The target is an archaeal PIN domain-containing protein.

Target sequence: MIKIVADTNALLMPFQTNLNIDAELDRLVGNHELIIPEPIIGELERLAGSLREAKAALKLARSRQIIPTKSSGDDAVLELAQKEKAHIITNDKDIIKKAQEAGLAVIRLKEGSRLAMENEWVD

Starting binder sequence: NLLLRLILAARSQDELSYYYNVLVEMFQAARARGGSRRERREIKRLMRALWRAYRRYRERLRRAQ

Predicted starting complex, target first:
């Protein structure tokens, strides 16, 4: 079972585009589990006050396993992914760099509502 | 190299996931002990072999659908 952590923007993307995140993850890696750092719930709650996609993203996130972290924000994504040896879904260049420095696989969000493995493109 | 051959022979998600976890642990251990650039490059070479095995697995999934 491959574990996957998405940053906040990646959780918003299914509701800003036609991305079917579960179908794309099934295509890329097969059987998987999307896990959520607890502080990301708080972030989505704050965004839901001003961004309607955040309400839908919050519902998605609350349907998954939520795991407490010591850190918040980007650091919570990296902390949980390192602990669980998860793949990270992100387009944030700083998160990508830190994930690669930790030896973790990165999944990018691409045009056309697709996901792609970052390491396949960089070699 | 035995690990390289095992990775290239992997055919299931369970095998791919196992070798991914092994390589992440090796990479993180090498960083924690201040491992050389050569050591980290070798682990990255094994990770590239893992991604080739993932590509074959994804192709099998696509053909099975």
């Amino acid at each position: 079972m491959i574990k996957i952590v998405a940053d906040t923007n990646a959780l918003l993307m299914p509701f800003q585009t036609n991305l079917n995140i579960d179908a794309e993850l099934d295509r890329l890696v097969g059987n998987h589990e999307l896990i959520i750092p607890e502080p990301i719930i708080g972030e989505l709650e704050r965004l839901a006050g001003s961004l309607r996609e955040a309400k839908a993203a919050l519902k998605l996130a609350r349907s998954r396993q939520i795991i407490p972290t010591k850190s918040s924000g980007d650091d919570a994504v990296l902390e949980l992914a390192q602990k669980e040896k998860a793949h990270i879904i992100t387009n944030d260049k700083d998160i990508i760099k830190k994930a690669q420095e930790a030896g973790l696989a990165v999944i990018r969000l691409k045009e056309g509502s697709r996901l792609a493995m970052e390491n396949e493109w960089v070699d | 190299n035995l690990l390289l051959r095992l990775i290239l022979a992997a055919r299931s998600q369970d095998e791919l996931s196992y070798y991914y976890n092994v390589l992440v642990e090796m990479f993180q251990a090498a960083r924690a002990r201040g491992g050389s650039r050569r050591e980290r490059r070798e682990i990255k070479r094994l990770m590239r072999a893992l991604w080739r095995a993932y590509r074959r697995y994804r192709e099998r999934l696509r053909r099975a659908q």

All structures and binding outcomes here are computed predictions, not measurements.

## Variant 1: positions 17 and 31

Changing binder serine 17 to proline and arginine 31 to tyrosine is a predicted loss for binding. In the starting design, Arg31 hydrogen bonds to the backbone of target Glu101. The variant has no reliable pose. Proline may distort the binder's second helix, but either change could be responsible.

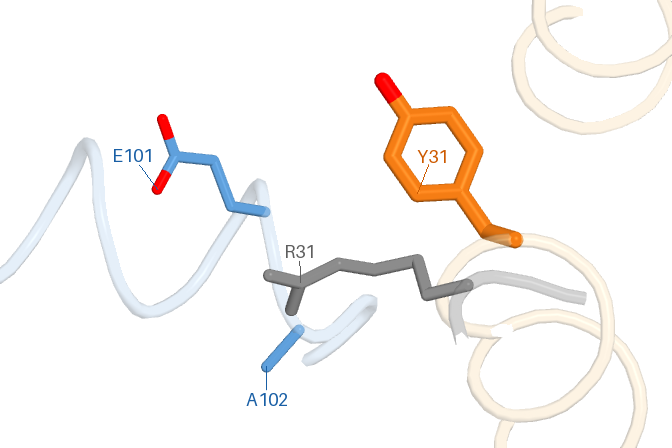
Arginine 31 to tyrosine, overlaid on the earlier pose, with the old side chain gray, the new one orange, and target Glu101 and Ala102 blue. Here and below, any dashes link polar atoms that lie close in one sampled model; only those that persist from model to model count as bonds in the text.

## Variant 2: positions 20 and 21

For predicted binding, changing tyrosine 20 to phenylalanine and asparagine 21 to glutamine is detrimental. Binder Tyr20 hydrogen bonds to the backbone of target Ala86 and Ala105. Phenylalanine lacks the hydroxyl, which may explain why this variant cannot be placed confidently, although that change is not isolated.

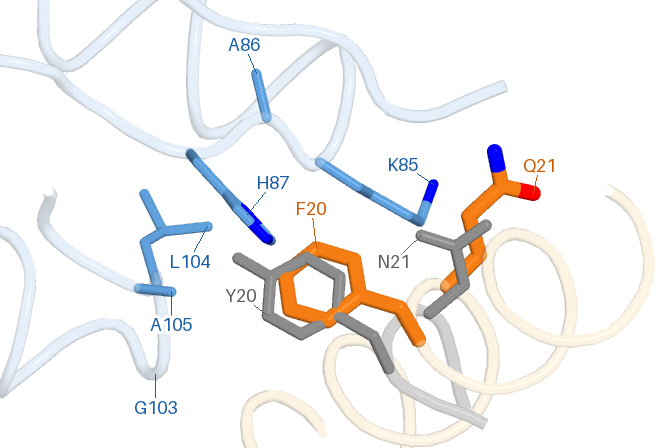
Tyrosine 20 to phenylalanine and asparagine 21 to glutamine, near target Lys85, Ala86 and Ala105.

## Variant 3: position 21

With asparagine 21 changed to alanine, the modelled association improves, and this variant becomes the current lead. Both side chains rest against target Lys85, while binder Gln13 gains contact with target Ile2. Alanine's greater preference for helices may contribute.

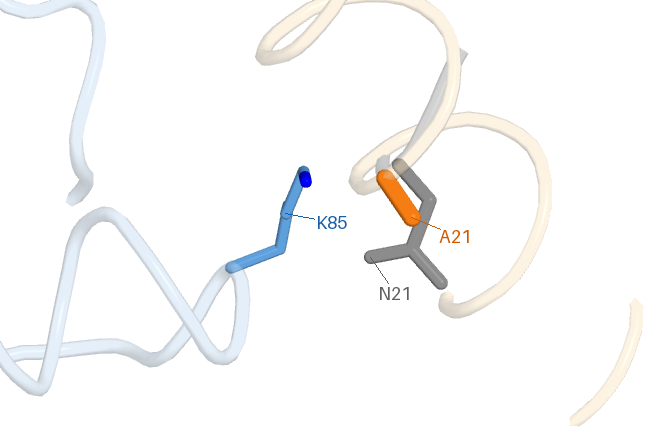
Asparagine 21 to alanine, beside target Lys85.

## Variant 4: positions 21 and 61

Changing alanine 21 to glutamine and leucine 61 to valine rates as neutral for predicted binding, so the current lead stands. Glutamine still lies against target Lys85, suggesting that position 21 need not be small. Valine gives up only leucine's marginal contact with target Asp26 and Gly30.

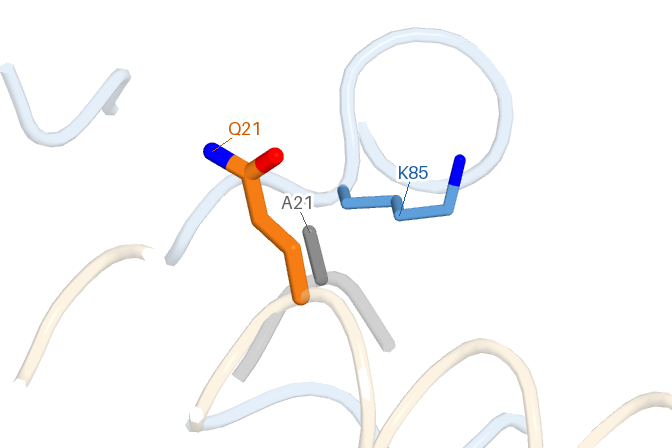
Alanine 21 to glutamine, beside target Lys85.

## Variant 5: positions 25 and 47

For predicted binding, changing glutamate 25 to aspartate and methionine 47 to glutamine is highly beneficial, and both carry forward. The shorter aspartate keeps the salt bridge to target Lys85 without packing against it. Position 47 leaves target Trp121 and only grazes Gly103. Binder Gln13 and Gln28 gain hydrogen bonds to the target's Met1 backbone and Gln82, respectively. The binder may seat better overall, but neither change can be credited alone.

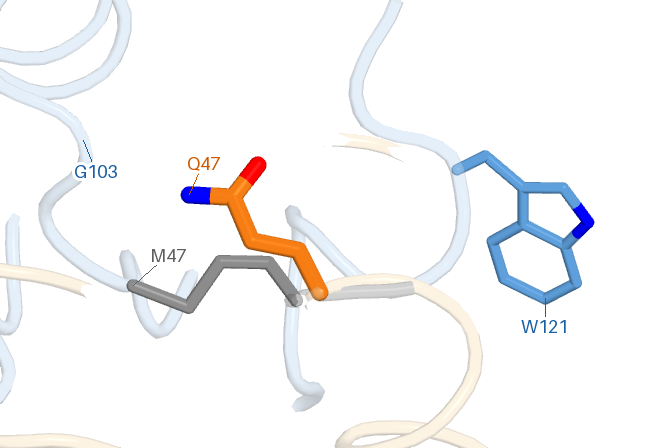
Methionine 47 to glutamine, near target Gly103 and Trp121.

## Variant 6: position 17

With serine 17 changed to valine, the computed association improves, and the change is kept. Serine only brushes target Met1 and Ile2, whereas valine sets a nonpolar surface against Ile2, a plausible source of the gain. On the third helix, binder Tyr54 gains a hydrogen bond to target His87, and binder Tyr57 to the backbone of target Val29.

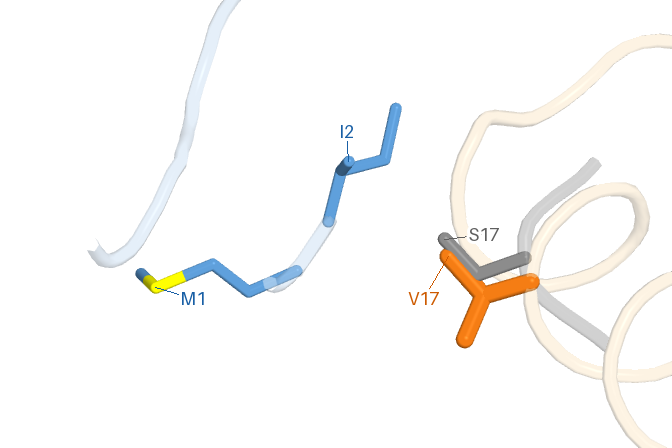
Serine 17 to valine, near target Met1 and Ile2.

## Variant 7: position 61

Changing leucine 61 to methionine is a setback for predicted binding. Leucine covers target Val29 and Gly30, while methionine retains only Gly30, and the hydrogen bonds from binder Tyr54 and Tyr57 disappear. Branched leucine may steady this end of the helix better than flexible methionine.

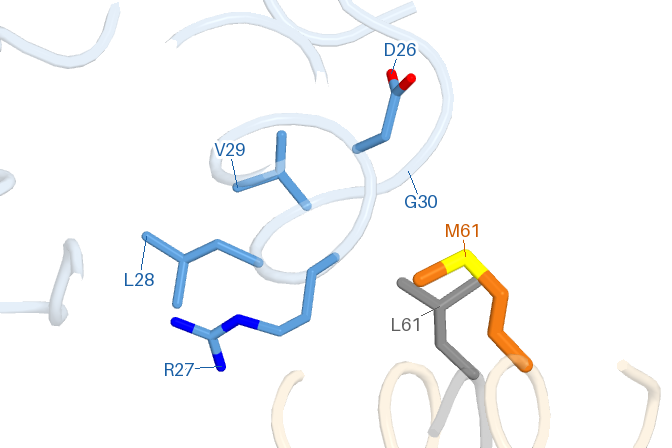
Leucine 61 to methionine, beside target Asp26 through Gly30.

## Variant 8: positions 51 and 55

For predicted binding, changing tryptophan 51 to glutamine and arginine 55 to leucine is neutral, and neither is kept. Glutamine loses tryptophan's contact with target Met117 but still meets Asn119 and Trp121, and a new hydrogen bond to the Asn119 backbone may compensate. Neither residue at position 55 engages the target consistently.

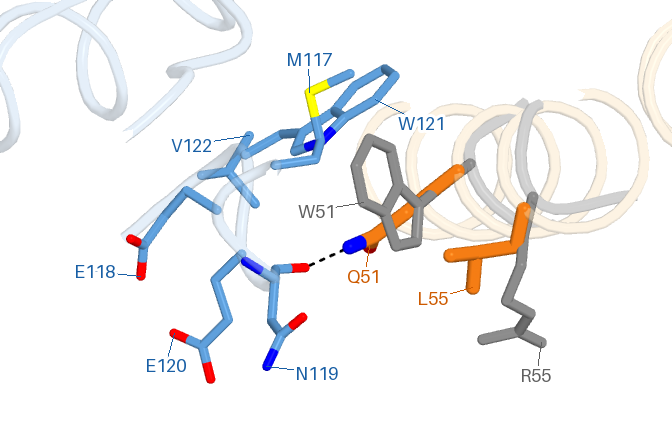
Tryptophan 51 to glutamine and arginine 55 to leucine, near target Met117 through Val122.

## Variant 9: position 17

With valine 17 changed to leucine, the modelled association deteriorates. Leucine reaches target Met1 as well as Ile2, but binder Ala21 loses contact with target Lys85. The longer side chain may shift the second helix, gaining local contact at a cost nearby.

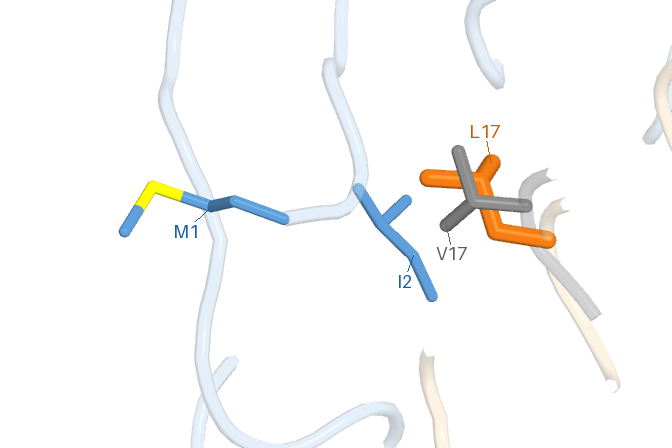
Valine 17 to leucine, near target Met1 and Ile2.

## Variant 10: positions 20 and 58

Changing tyrosine 20 to asparagine and arginine 58 to isoleucine is a predicted loss for binding. Asparagine bonds to the backbone of target Lys85 but lacks the ring's broad packing, which includes His87, Leu104 and Trp121. Isoleucine keeps target Leu28 and trades Met117 for Val29. Losing the ring is a likely cause, though both changes may matter.

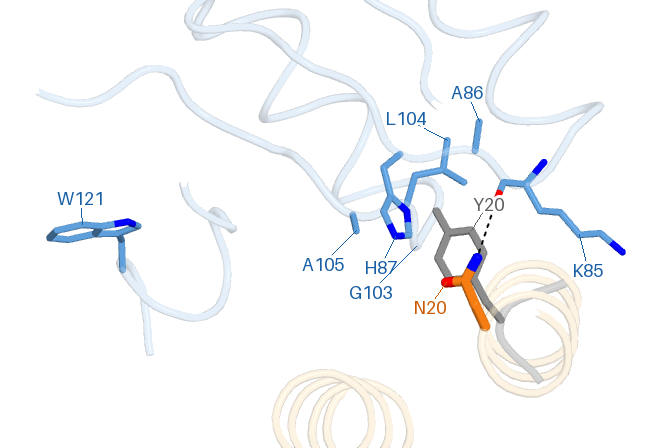
Tyrosine 20 to asparagine, among target Lys85, His87, Leu104 and Trp121.

## Variant 11: position 51

For predicted binding, changing tryptophan 51 to leucine is detrimental. Tryptophan spans target Met117, Asn119 and Trp121, whereas leucine meets only Asn119. Binder Tyr54 and Arg58 also lose target Met117. Leucine apparently offers neither tryptophan's breadth nor the hydrogen bond that glutamine makes here.

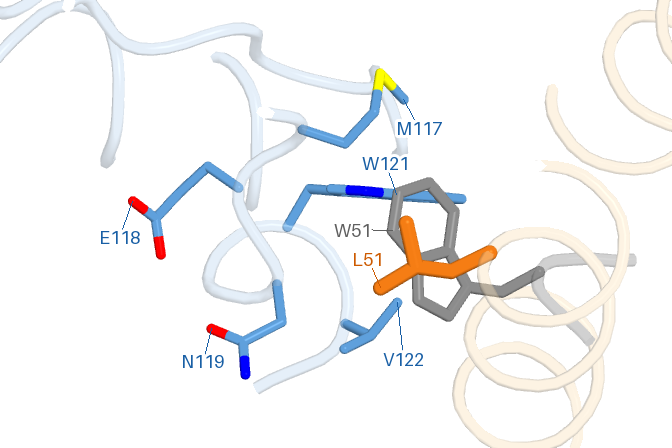
Tryptophan 51 to leucine, near target Met117, Asn119 and Trp121.

## Variant 12: position 47

With glutamine 47 changed to glutamate, the computed association deteriorates sharply, and no dependable pose emerges. Glutamine only skims target Gly103 and Trp121, so its contacts do not explain the effect. The new negative charge may be disfavored near the target's acidic C-terminal segment.

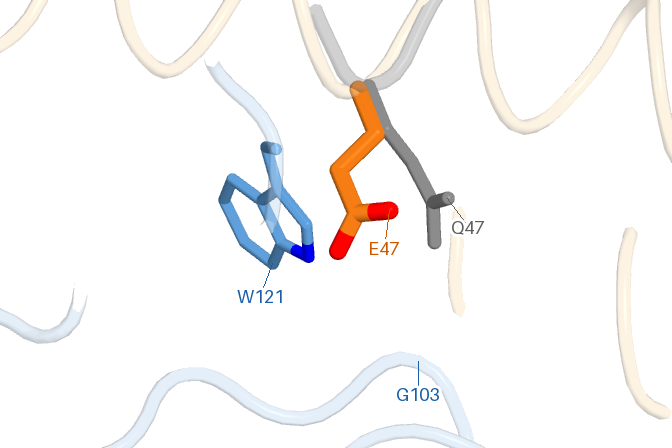
Glutamine 47 to glutamate, overlaid on the earlier pose near target Gly103 and Trp121.

## Variant 13: positions 54 and 58

Changing tyrosine 54 to leucine and arginine 58 to glutamate is a major setback for predicted binding. Tyrosine lies against target Ile2, His87 and Met117 and hydrogen bonds to His87; leucine sustains none of this. Glutamate reverses arginine's charge and gives up target Leu28 and Met117. Together they probably loosen the third helix's hold.

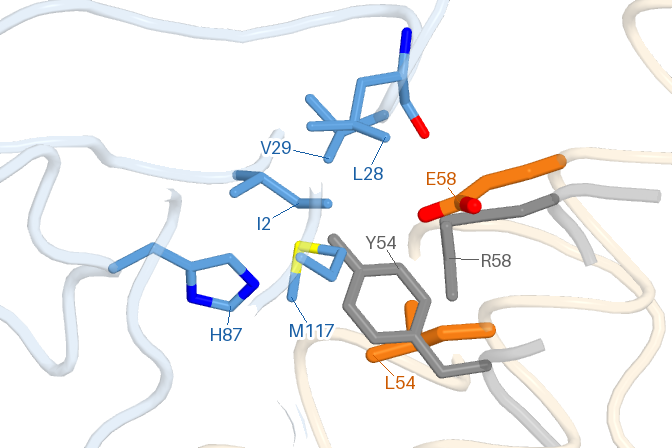
Tyrosine 54 to leucine and arginine 58 to glutamate, near target Ile2, Leu28, His87 and Met117.

## Variant 14: positions 58 and 61

For predicted binding, changing arginine 58 to tyrosine and leucine 61 to glutamate is highly detrimental. Position 58 moves from target Leu28 and Met117 to Val29 and Gly30, the patch leucine occupied, while the charged glutamate makes no lasting contact. Tyrosine's new bond to the Val29 backbone appears insufficient, and binder Tyr54 loses its bond to target His87.

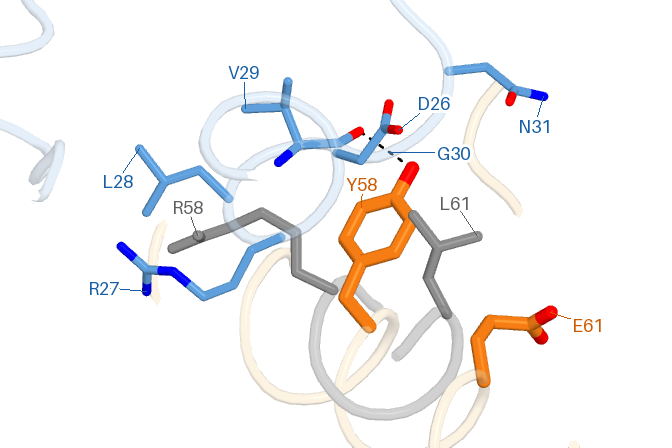
Arginine 58 to tyrosine and leucine 61 to glutamate near target Asp26 through Asn31, with the old binder overlaid on the new pose.

## Variant 15: positions 25 and 54

With aspartate 25 changed to glutamate and tyrosine 54 to arginine, the modelled association weakens. Glutamate retains the salt bridge to target Lys85. Arginine still hydrogen bonds to target His87 but exchanges the ring's packing against Ile2, His87 and Met117 for Val29. This suggests that aromatic packing matters, although position 25 may also contribute.

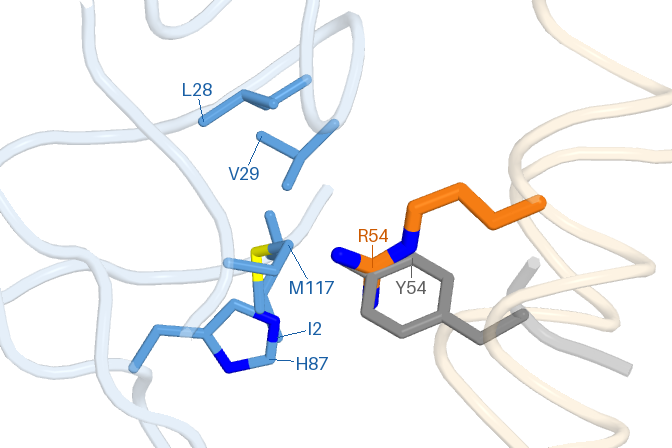
Tyrosine 54 to arginine, near target Ile2, Val29, His87 and Met117.

## Variant 16: positions 27 and 44

Changing phenylalanine 27 to valine and lysine 44 to arginine is a predicted gain for binding, and both enter the current lead. Valine keeps target Ala102 but releases Glu101 and Gly103. Arginine just reaches target Asp123, whereas lysine had no stable contact. Binder Arg58 and Gln65 gain hydrogen bonds to the backbone of target Leu28 and Asp26, respectively, so the benefit may be indirect.

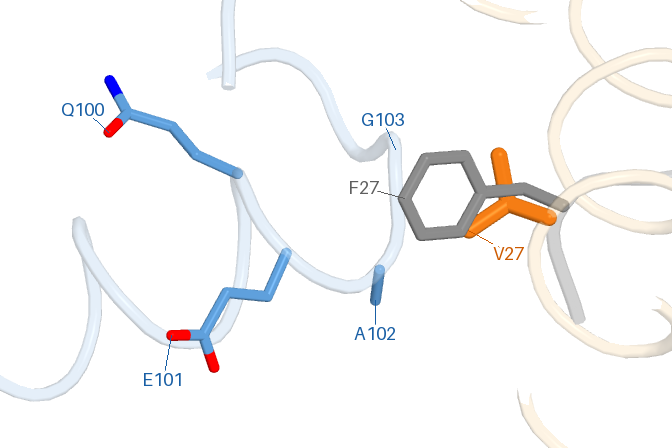
Phenylalanine 27 to valine, beside target Gln100 through Gly103.

## Variant 17: position 58

For predicted binding, changing arginine 58 to tyrosine alone is detrimental. Tyrosine rests on target Leu28 and Val29 but loses arginine's Leu28 backbone bond and Met117 contact. Binder Tyr57 and Leu61 both lose their interactions with target Val29, suggesting that the ring displaces its neighbors.

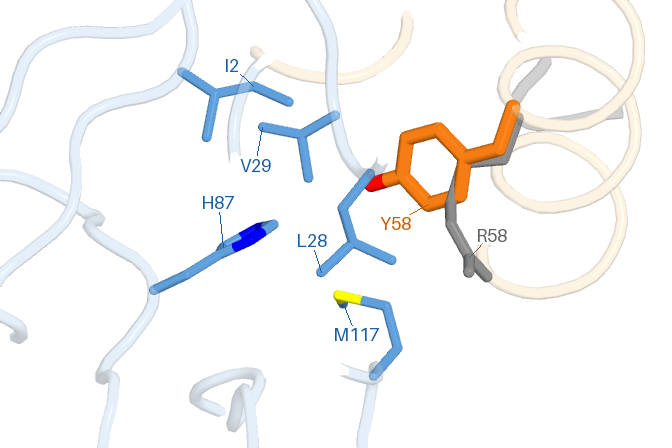
Arginine 58 to tyrosine, near target Leu28, Val29 and Met117.

## Variant 18: position 50

With leucine 50 changed to methionine, the computed association seems to hold, and the current lead stands. Methionine does not maintain leucine's contact with target Trp121, which suggests that this contact contributes little.

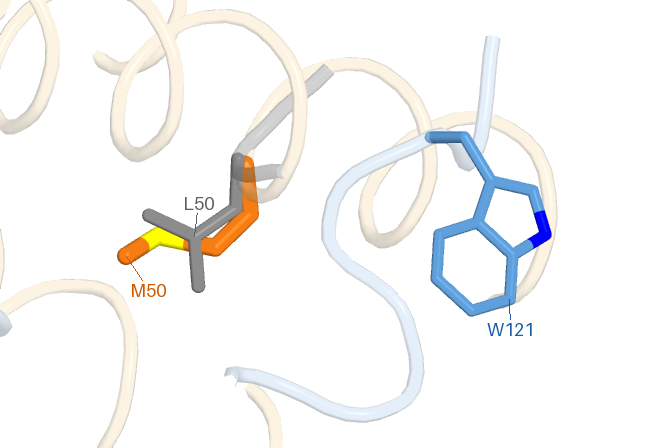
Leucine 50 to methionine, near target Trp121.

## Final design and target preferences

Variant 16 is the best design overall, with far better predicted binding than the start. It carries serine 17 to valine, asparagine 21 to alanine, glutamate 25 to aspartate, phenylalanine 27 to valine, lysine 44 to arginine and methionine 47 to glutamine.

Final binder sequence: NLLLRLILAARSQDELVYYYAVLVDMVQAARARGGSRRERREIRRLQRALWRAYRRYRERLRRAQ

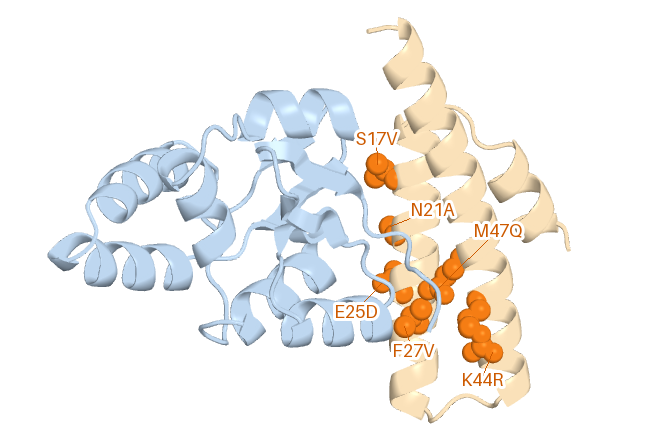
The final complex, with the target pale blue, the binder pale orange, and side chains that differ from the start as orange spheres.

The predictions favor tyrosines at binder positions 20 and 54, combining ring packing with hydrogen bonds around target His87. Binder Gln13, Tyr57 and Arg58 add bonds to the target backbone around Val29. The preferred nonpolar residues are valine at 17, against target Ile2, and leucine at 61, against target Val29 and Gly30. Position 51 suits tryptophan, or possibly glutamine, both of which reach target Asn119 and Trp121. Alanine at 21 and an acidic residue at 25 suit target Lys85, although binder Asp25 and Gln47, like Val27 and Arg44, show their benefit only as a pair.

The predictions disfavor a negative charge at 47, leucine at 17 or 51, tyrosine at 58 and methionine at 61. Paired changes also argue, less directly, against proline within the second helix and against replacing the tyrosines at 20 and 54.